# Side-chain swaps in a nanobody against an HPF/RaiA family protein

The target was an HPF/RaiA family ribosome-associated protein from Bacteroidota.

Target sequence: MEILINSDNEVKMDQAGKDYFRAELQDSLKRFEDYVTRFEVYFSDETSNKDTPGDQKCVIEARIKGRNPEIVTSHASAQKAAFDASIDKIRTVLDRVIDQQRGH

Starting nanobody, numbered sequentially along the chain: QVQLVESGGGLVQPGGSLRLSCAASGFTSDSLVILAMGWFRQAPGQGLEAVAAIFIPSGRTYYADSVKGRFTISRDNSKNTLYLQMNSLRAEDTAVYYCAAEVYYVLGPFYSEYYWGQGTLVTVSS

Predicted structure:
């Protein structure tokens, strides 16, 4: 199960930050390892200026064996919160996908 | 189709309580997944404000700072009804409250759709 962490904030997400979120994703979603070939995570900062409360966006794409990918998006004031929301969403989606495969 | 119907709004005195309900129906397709549900409000002449949300199945909750400690979002075990318990109500809580659901279509286009109820008016006044 491959995990790619990407950020459009070119100022920085250092390797420690990427390693943190990679580990969090693996712990949260490892039970899907037989179904998902790759997770891709995209962080972006949607804040238009520094007087505005932060708008952190996290997109998670799951590439599923023999199926189209599933993609979820969340926004929050902090990167961790946006990531946690997207983890909750992709987990729910993947549970449904597995249910459909078993209920065929 | 997915439908959301709010109820429980009304007139209440400051410091009082109300419980809003949101009945959800129309989840008959195996390809429909509810990712989150929440409450939004709009006061006269104001924009839409997110009040509270709950993520499914985790049950993780979010609250606006203005309501934290006073409002509680919950969902019953049947997963058909969303609630908002509003305690210690203030005049600034006066608004139309909307129930919303984020619905994801598995196997279809890779996007969420947001469904909204009609709104229920809450008036907090002496």
């Amino acid at each position: 199960m491959e995990i790619l962490i990407n950020s459009d904030n070119e100022v920085k997400m250092d390797q420690a930050g990427k390693d943190y979120f990679r580990a969090e994703l693996q712990d949260s979603l490892k039970r899907f390892e037989d179904y998902v070939t790759r997770f891709e995570v995209y962080f972006s900062d949607e804040t238009s200026n520094k007087d505005t409360p932060g708008d952190q966006k996290c997109v998670i794409e799951a590439r599923i064996k023999g199926r189209n990918p599933e993609i979820v998006t969340s926004h929050a004031s902090a990167q961790k919160a946006a990531f946690d929301a997207s983890i909750d969403k992709i987990r729910t989606v993947l549970d449904r996908v597995i249910d459909q495969q078993r209920g065929h | 189709q997915v439908q959301l119907v709010e109820s429980g709004g009304g007139l209440v005195q400051p410091g009082g309580s109300l419980r809003l309900s949101c009945a959800a129906s129309g989840f008959t397709s195996d390809s429909l997944v509810i990712l989150a549900m929440g409450w939004f409000r709009q006061a006269p002449g104001q924009g839409l404000e997110a009040v509270a949300a709950i993520f499914i199945p985790s049950g993780r909750t979010y609250y606006a700072d203005s309501v934290k400690g006073r409002f509680t979002i919950s969902r019953d075990n049947s997963k058909n009804t969303l609630y908002l318990q509003m305690n210690s109500l203030r005049a600034e809580d006066t608004a139309v409250y909307y129930c919303a659901a984020e619905v994801y279509y598995v196997l279809g286009p890779f996007y969420s759709e947001y469904y909204w109820g009609q709104g229920t008016l809450v008036t907090v006044s002496s």

All structures and binding effects described here were predicted by computation, and none was measured.

## 1. Binder position 104

With phenylalanine in place of Tyr104, in CDR3, predicted affinity fell. The tyrosine had lain against target Glu70, Ile71 and Val93, hydrogen bonding to Glu70 and the backbone of Ile71. The mutant could not be placed reliably on the target, but since phenylalanine lacks only the hydroxyl, those bonds probably mattered.

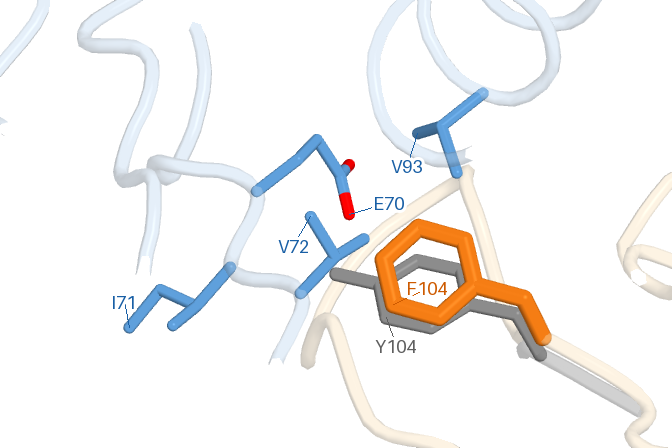
Phenylalanine (orange) in place of Tyr104 (gray), overlaid on the parent pose beside target Glu70, Ile71 and Val93 (blue). Dashes in these pictures mark polar contacts in a single prediction; some don't hold up in repeat predictions, and the text doesn't count them.

## 2. Binder position 60

Aspartate in place of Arg60, in CDR2, was predicted to be harmful. The arginine had touched target Asp84 and formed a salt bridge with target Asp88. The mutant's binding geometry was uncertain, though a carboxylate would plausibly be repelled by this acidic patch.

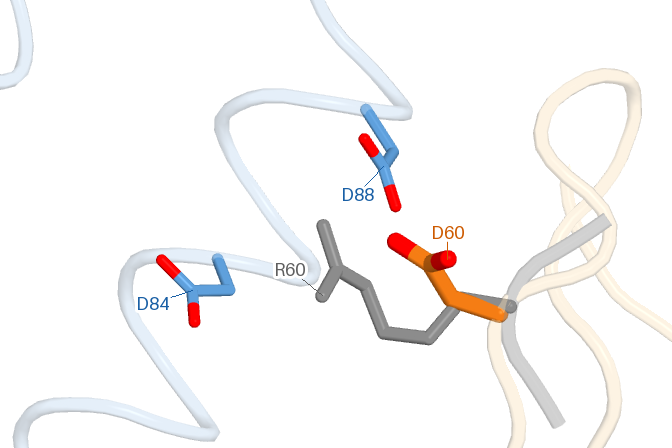
Aspartate in place of Arg60, with target Asp84 and Asp88.

## 3. Binder position 107

Isoleucine in place of Leu107, in CDR3, left predicted affinity about the same and was not kept. Leucine had only grazed target Arg67, Glu70 and Gln100, and isoleucine made no lasting contact. Although neighboring contacts shifted, neither side chain seemed to contribute much.

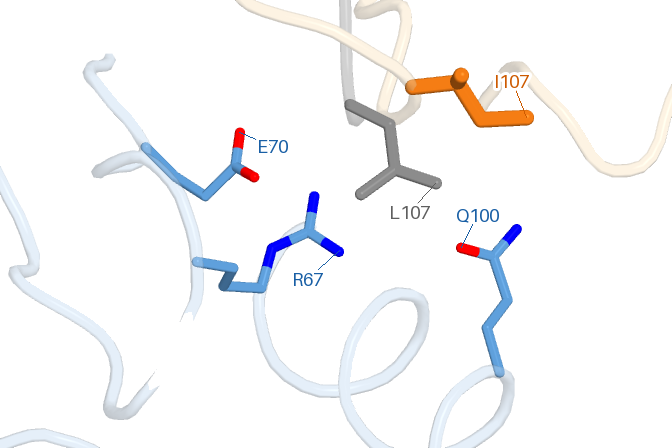
Isoleucine in place of Leu107, with target Arg67, Glu70 and Gln100.

## 4. Binder positions 35 and 104

This mutant combined valine in place of Leu35, in CDR1, with tryptophan in place of Tyr104, and predicted binding was weaker. Leu35 had rested on target Lys89 and Thr92. Valine has less reach and tryptophan lacks the tyrosine hydroxyl, but no dependable model emerged, and the two effects could not be separated.

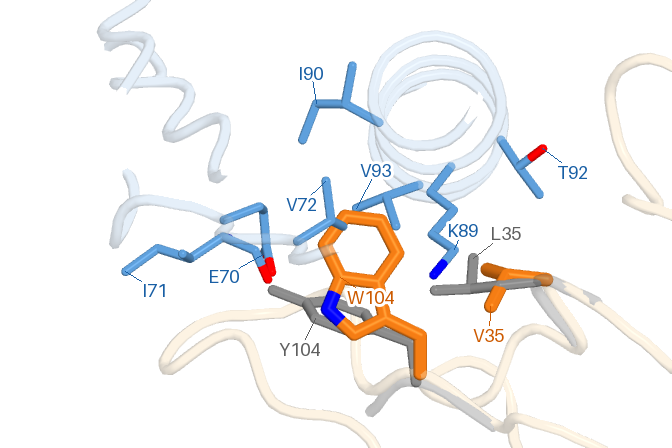
Valine in place of Leu35 and tryptophan in place of Tyr104, overlaid on the parent pose near target Glu70, Ile71, Lys89 and Thr92.

## 5. Binder position 57

Tyrosine in place of Pro57, in CDR2, raised predicted affinity. Proline had touched only target Thr92, whereas tyrosine also lay against target Asp88 and Arg91 and hydrogen bonded to target Arg31. The wider coverage apparently outweighed the loss of binder Ile56's backbone hydrogen bond to Thr92 and binder Val106's contact with target Arg96. This mutant became the parent sequence.

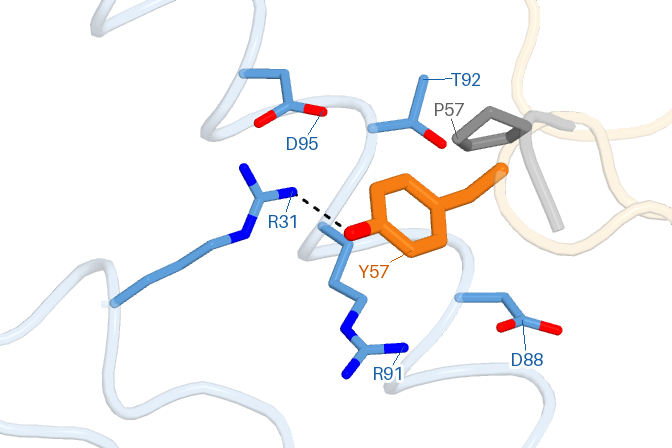
Tyrosine in place of Pro57, with target Arg31, Asp88, Arg91 and Thr92.

## 6. Binder positions 33 and 57

With threonine in place of Val33, in CDR1, and lysine in place of Tyr57, predicted affinity fell sharply. Val33 had sat against target Thr92 and Arg96, and the new contacts could not be established. Added polarity at 33 may have hurt, as may trading a ring for a positive charge near target Arg31 and Arg91.

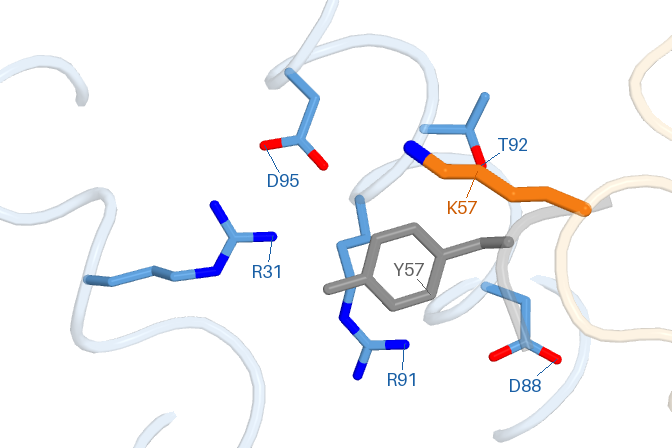
Lysine in place of Tyr57, with target Arg31, Asp88 and Arg91.

## 7. Binder positions 55 and 107

Tyrosine in place of Phe55, in CDR2, together with glycine in place of Leu107, made predicted binding much stronger. The ring at 55 stayed against target Ala85 and Asp88, while the glycine backbone gained a hydrogen bond to target Glu70. Elsewhere, binder Ser31 bonded to target Gln100 and binder Val106 returned to target Arg96, although binder Arg60 lost its salt bridge.

Glycine's flexibility may have let the loop settle against the target strand, but neither swap was tested alone. Both entered the parent sequence.

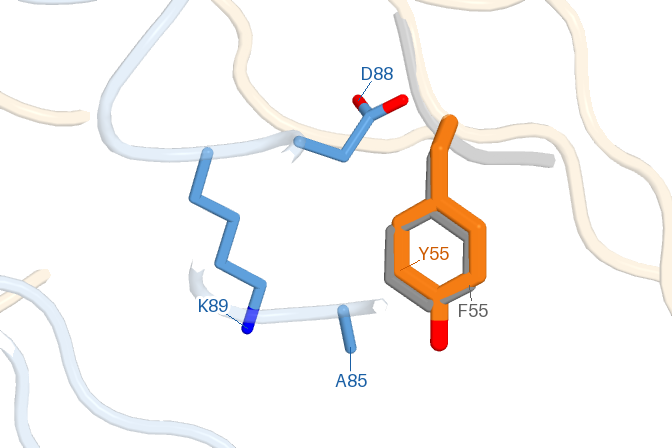
Tyrosine in place of Phe55, with target Ala85, Asp88 and Lys89.

## 8. Binder positions 102 and 104

Two CDR3 swaps, lysine in place of Glu102 and isoleucine in place of Tyr104, were together predicted to be harmful. They removed Glu102's salt bridge with target Lys89 and the tyrosine's hydrogen bonds. The nanobody was modelled in a different position, with Lys102 paired to target Asp14 and Ile104 against target Tyr20, suggesting that one or both original residues had helped to orient it.

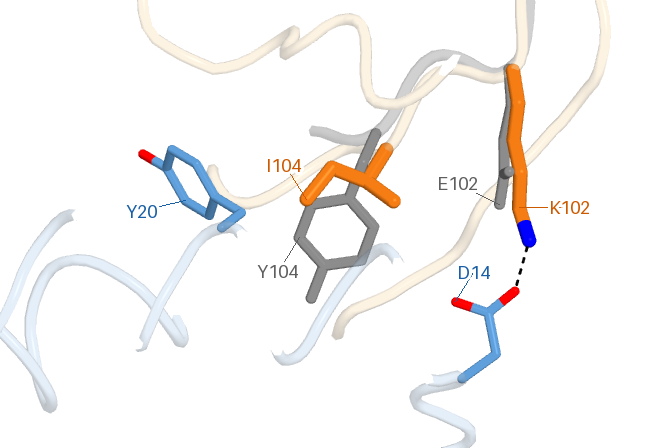
Lysine in place of Glu102 and isoleucine in place of Tyr104, with the parent overlaid on the new pose near target Asp14 and Tyr20.

## 9. Binder position 110

Methionine in place of Phe110, in CDR3, was predicted to be helpful and joined the parent sequence. Both side chains lay against target Pro69 and Ile71, so the contacts did not explain the gain. A flexible chain may have fitted this nonpolar patch better than a rigid ring.

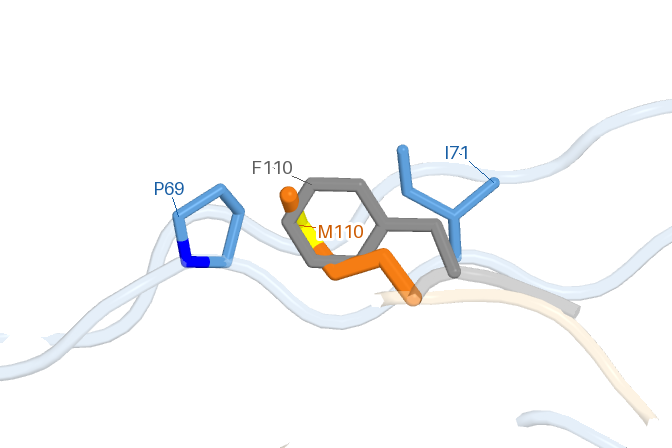
Methionine in place of Phe110, with target Pro69 and Ile71.

## 10. Binder positions 55 and 106

Alanine in place of Tyr55 and threonine in place of Val106, in CDR3, gave much weaker predicted binding. In the parent sequence, Tyr55 covered target Ala85, Asp88 and Lys89, of which alanine reached only Asp88. Threonine kept valine's contact with target Arg96, exchanged target Val93 for Val97 and bonded to target Gln100, which lost its bond to binder Ser31. Either the missing ring or the added polarity could have been responsible.

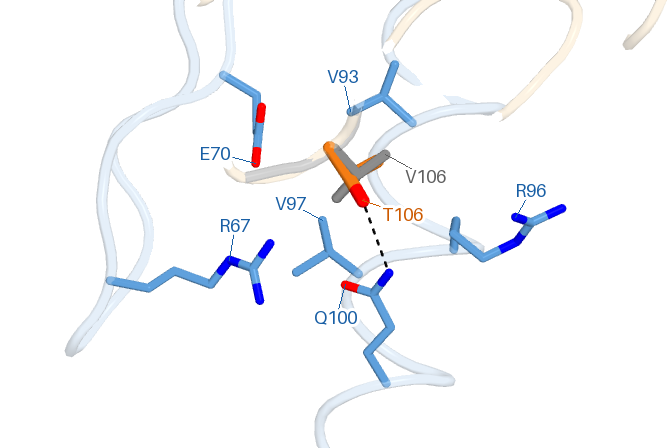
Threonine in place of Val106, with target Val93, Arg96, Val97 and Gln100.

## 11. Binder position 107

Arginine in place of Gly107 lowered predicted affinity. The backbone hydrogen bond to target Glu70 survived, but the new side chain pressed against target Arg67. Repulsion between the positive charges was the likely cost.

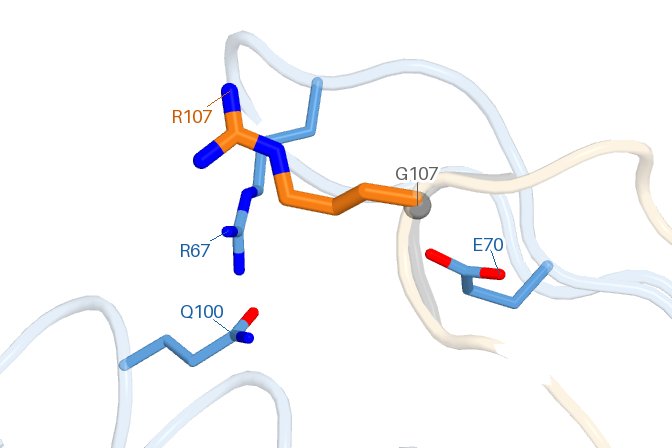
Arginine in place of Gly107, with target Arg67 and Glu70.

## 12. Binder position 106

With tryptophan in place of Val106, predicted affinity fell steeply. The indole kept valine's contacts with target Val93 and Arg96 and added Val97, yet the hydrogen bonds from binder Gly107 to target Glu70 and binder Ser31 to target Gln100 disappeared. Its bulk probably displaced the surrounding loops, and contacts gained elsewhere did not compensate.

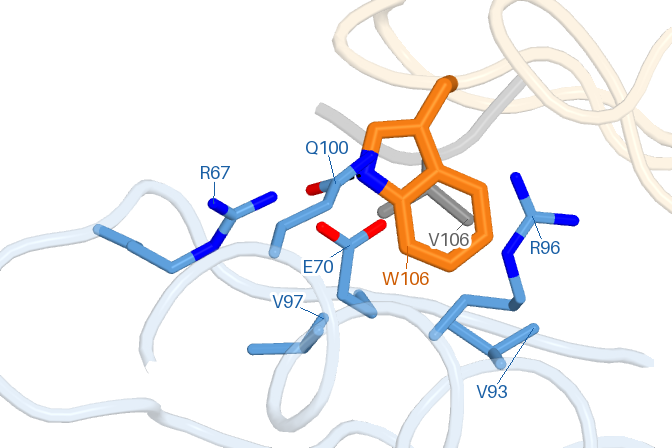
Tryptophan in place of Val106, with target Glu70, Val93, Arg96 and Val97.

## 13. Binder positions 31 and 110

Pairing aspartate in place of Ser31, in CDR1, with tryptophan in place of Met110 weakened predicted binding. Aspartate preserved the hydrogen bond to target Gln100. Tryptophan bonded to the backbone of target Pro69 and lay against Glu70 and Ile71, while binder Tyr104 lost its packing against Glu70. Crowding by the indole was one possible cause, but the new charge at 31 could not be excluded.

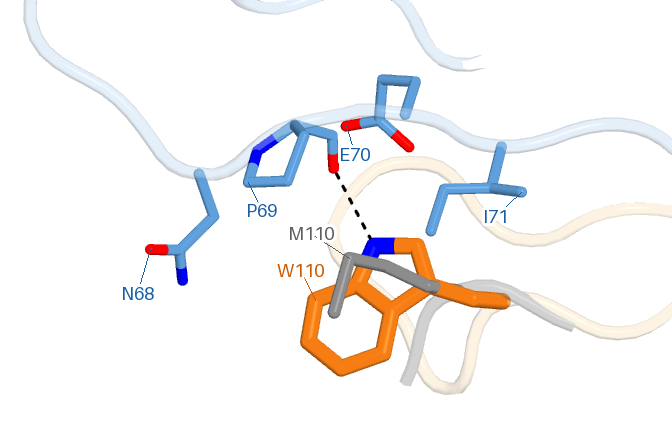
Tryptophan in place of Met110, with target Pro69, Glu70 and Ile71.

## 14. Binder position 35

Tyrosine in place of Leu35 was predicted to be very harmful. Leucine had fitted against Lys89 and Thr92 on the target helix, and the mutant yielded no trustworthy arrangement. The space was probably too tight for a longer, rigid side chain with a polar tip.

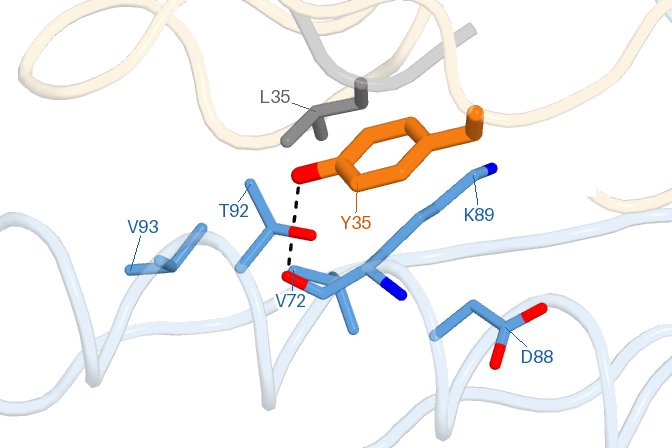
Tyrosine in place of Leu35, with target Lys89, Thr92 and Val93.

## 15. Binder position 106

For lysine in place of Val106, predicted binding was far weaker. Valine had nestled against target Val93 and Arg96, and where the mutant would sit remained unclear. A long, positively charged chain presumably suited neither the nonpolar surface nor the adjacent arginine.

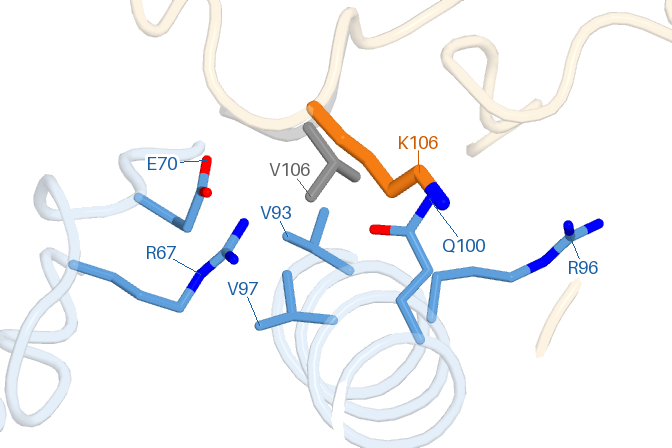
Lysine in place of Val106, with target Arg67, Val93 and Arg96.

## 16. Binder position 106

Glutamine in place of Val106 caused a large fall in predicted affinity. It touched target Arg96 and bonded to target Gln100, but gave up target Val93, and the hydrogen bonds of binder Ser31 and Gly107 were lost. Taken with the other swaps here, this suggested that the site favored a side chain both small and nonpolar.

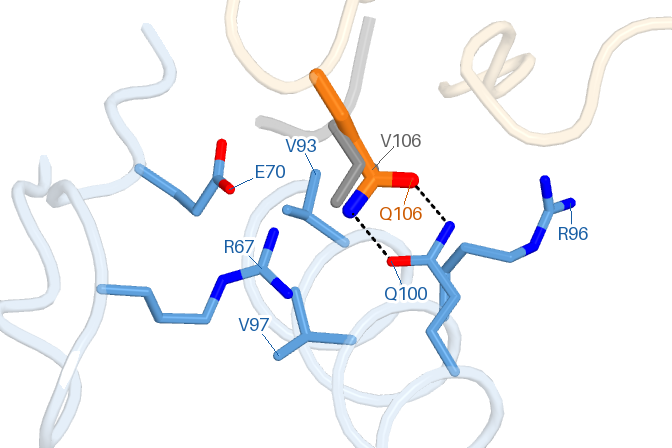
Glutamine in place of Val106, with target Val93, Arg96 and Gln100.

## 17. Binder position 32

Glutamate in place of Leu32, in CDR1, was predicted to be harmless but brought no gain, so the parent sequence stood. Leucine had hydrogen bonded to target Arg96 through its backbone, whereas glutamate only brushed that residue. The side chain here seemed to matter little.

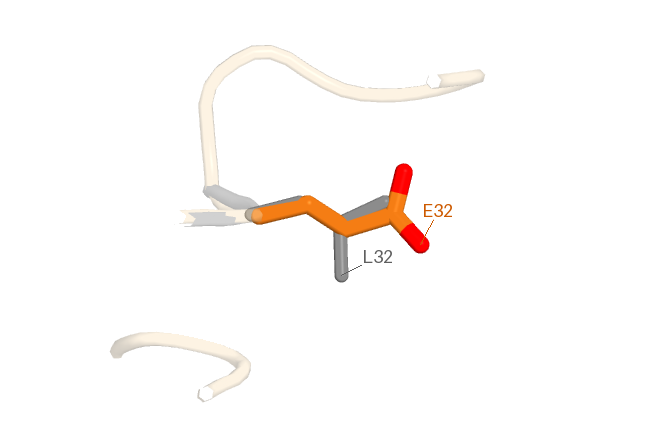
Glutamate in place of Leu32, with no target residue near enough to be drawn.

## 18. Binder position 55

With tryptophan in place of Tyr55, predicted affinity was essentially unchanged, and tyrosine was retained. Both rings covered target Ala85, Asp88 and Lys89, suggesting room for a larger aromatic group but no reward for it.

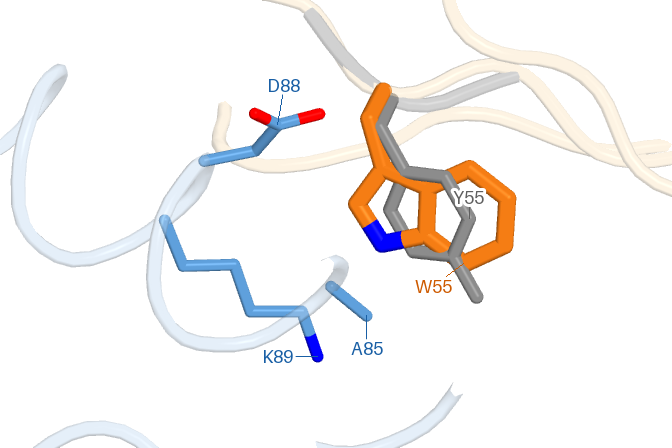
Tryptophan in place of Tyr55, with target Ala85, Asp88 and Lys89.

## What the target wants from a binder

The best design carried tyrosine in place of both Phe55 and Pro57, glycine in place of Leu107 and methionine in place of Phe110. Its predicted binding was much stronger than that of the starting nanobody, and its interface was modelled with confidence.

Final sequence: QVQLVESGGGLVQPGGSLRLSCAASGFTSDSLVILAMGWFRQAPGQGLEAVAAIYIYSGRTYYADSVKGRFTISRDNSKNTLYLQMNSLRAEDTAVYYCAAEVYYVGGPMYSEYYWGQGTLVTVSS

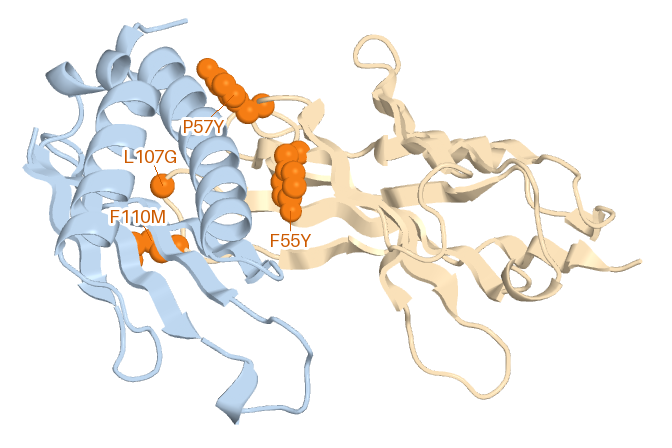
The whole final complex, with the target pale blue, the binder pale orange and the side chains that differ from the start as orange spheres.

Along the target helix from Asp84 to Gln100, the predictions favored an aromatic ring at binder position 55, tyrosine at 57, leucine at 35 and a small nonpolar residue, valine, at 106. Around these, binder Glu102 paired with target Lys89, binder Val33 lay against target Thr92 and Arg96, and binder Ser31 and Ser58 hydrogen bonded to target Gln100 and Asp88, respectively. At the target's Pro69 to Ile71 segment, the predictions favored a hydrogen-bonding tyrosine at binder position 104, glycine at 107 and methionine at 110.

They disfavored added bulk at 35 and 106, polar side chains at 106, loss of the hydroxyl at 104, an acid at 60 facing target Asp84 and Asp88, and a positive charge at 107 beside target Arg67. New contacts did not by themselves raise predicted affinity, particularly when they came at the expense of neighboring hydrogen bonds.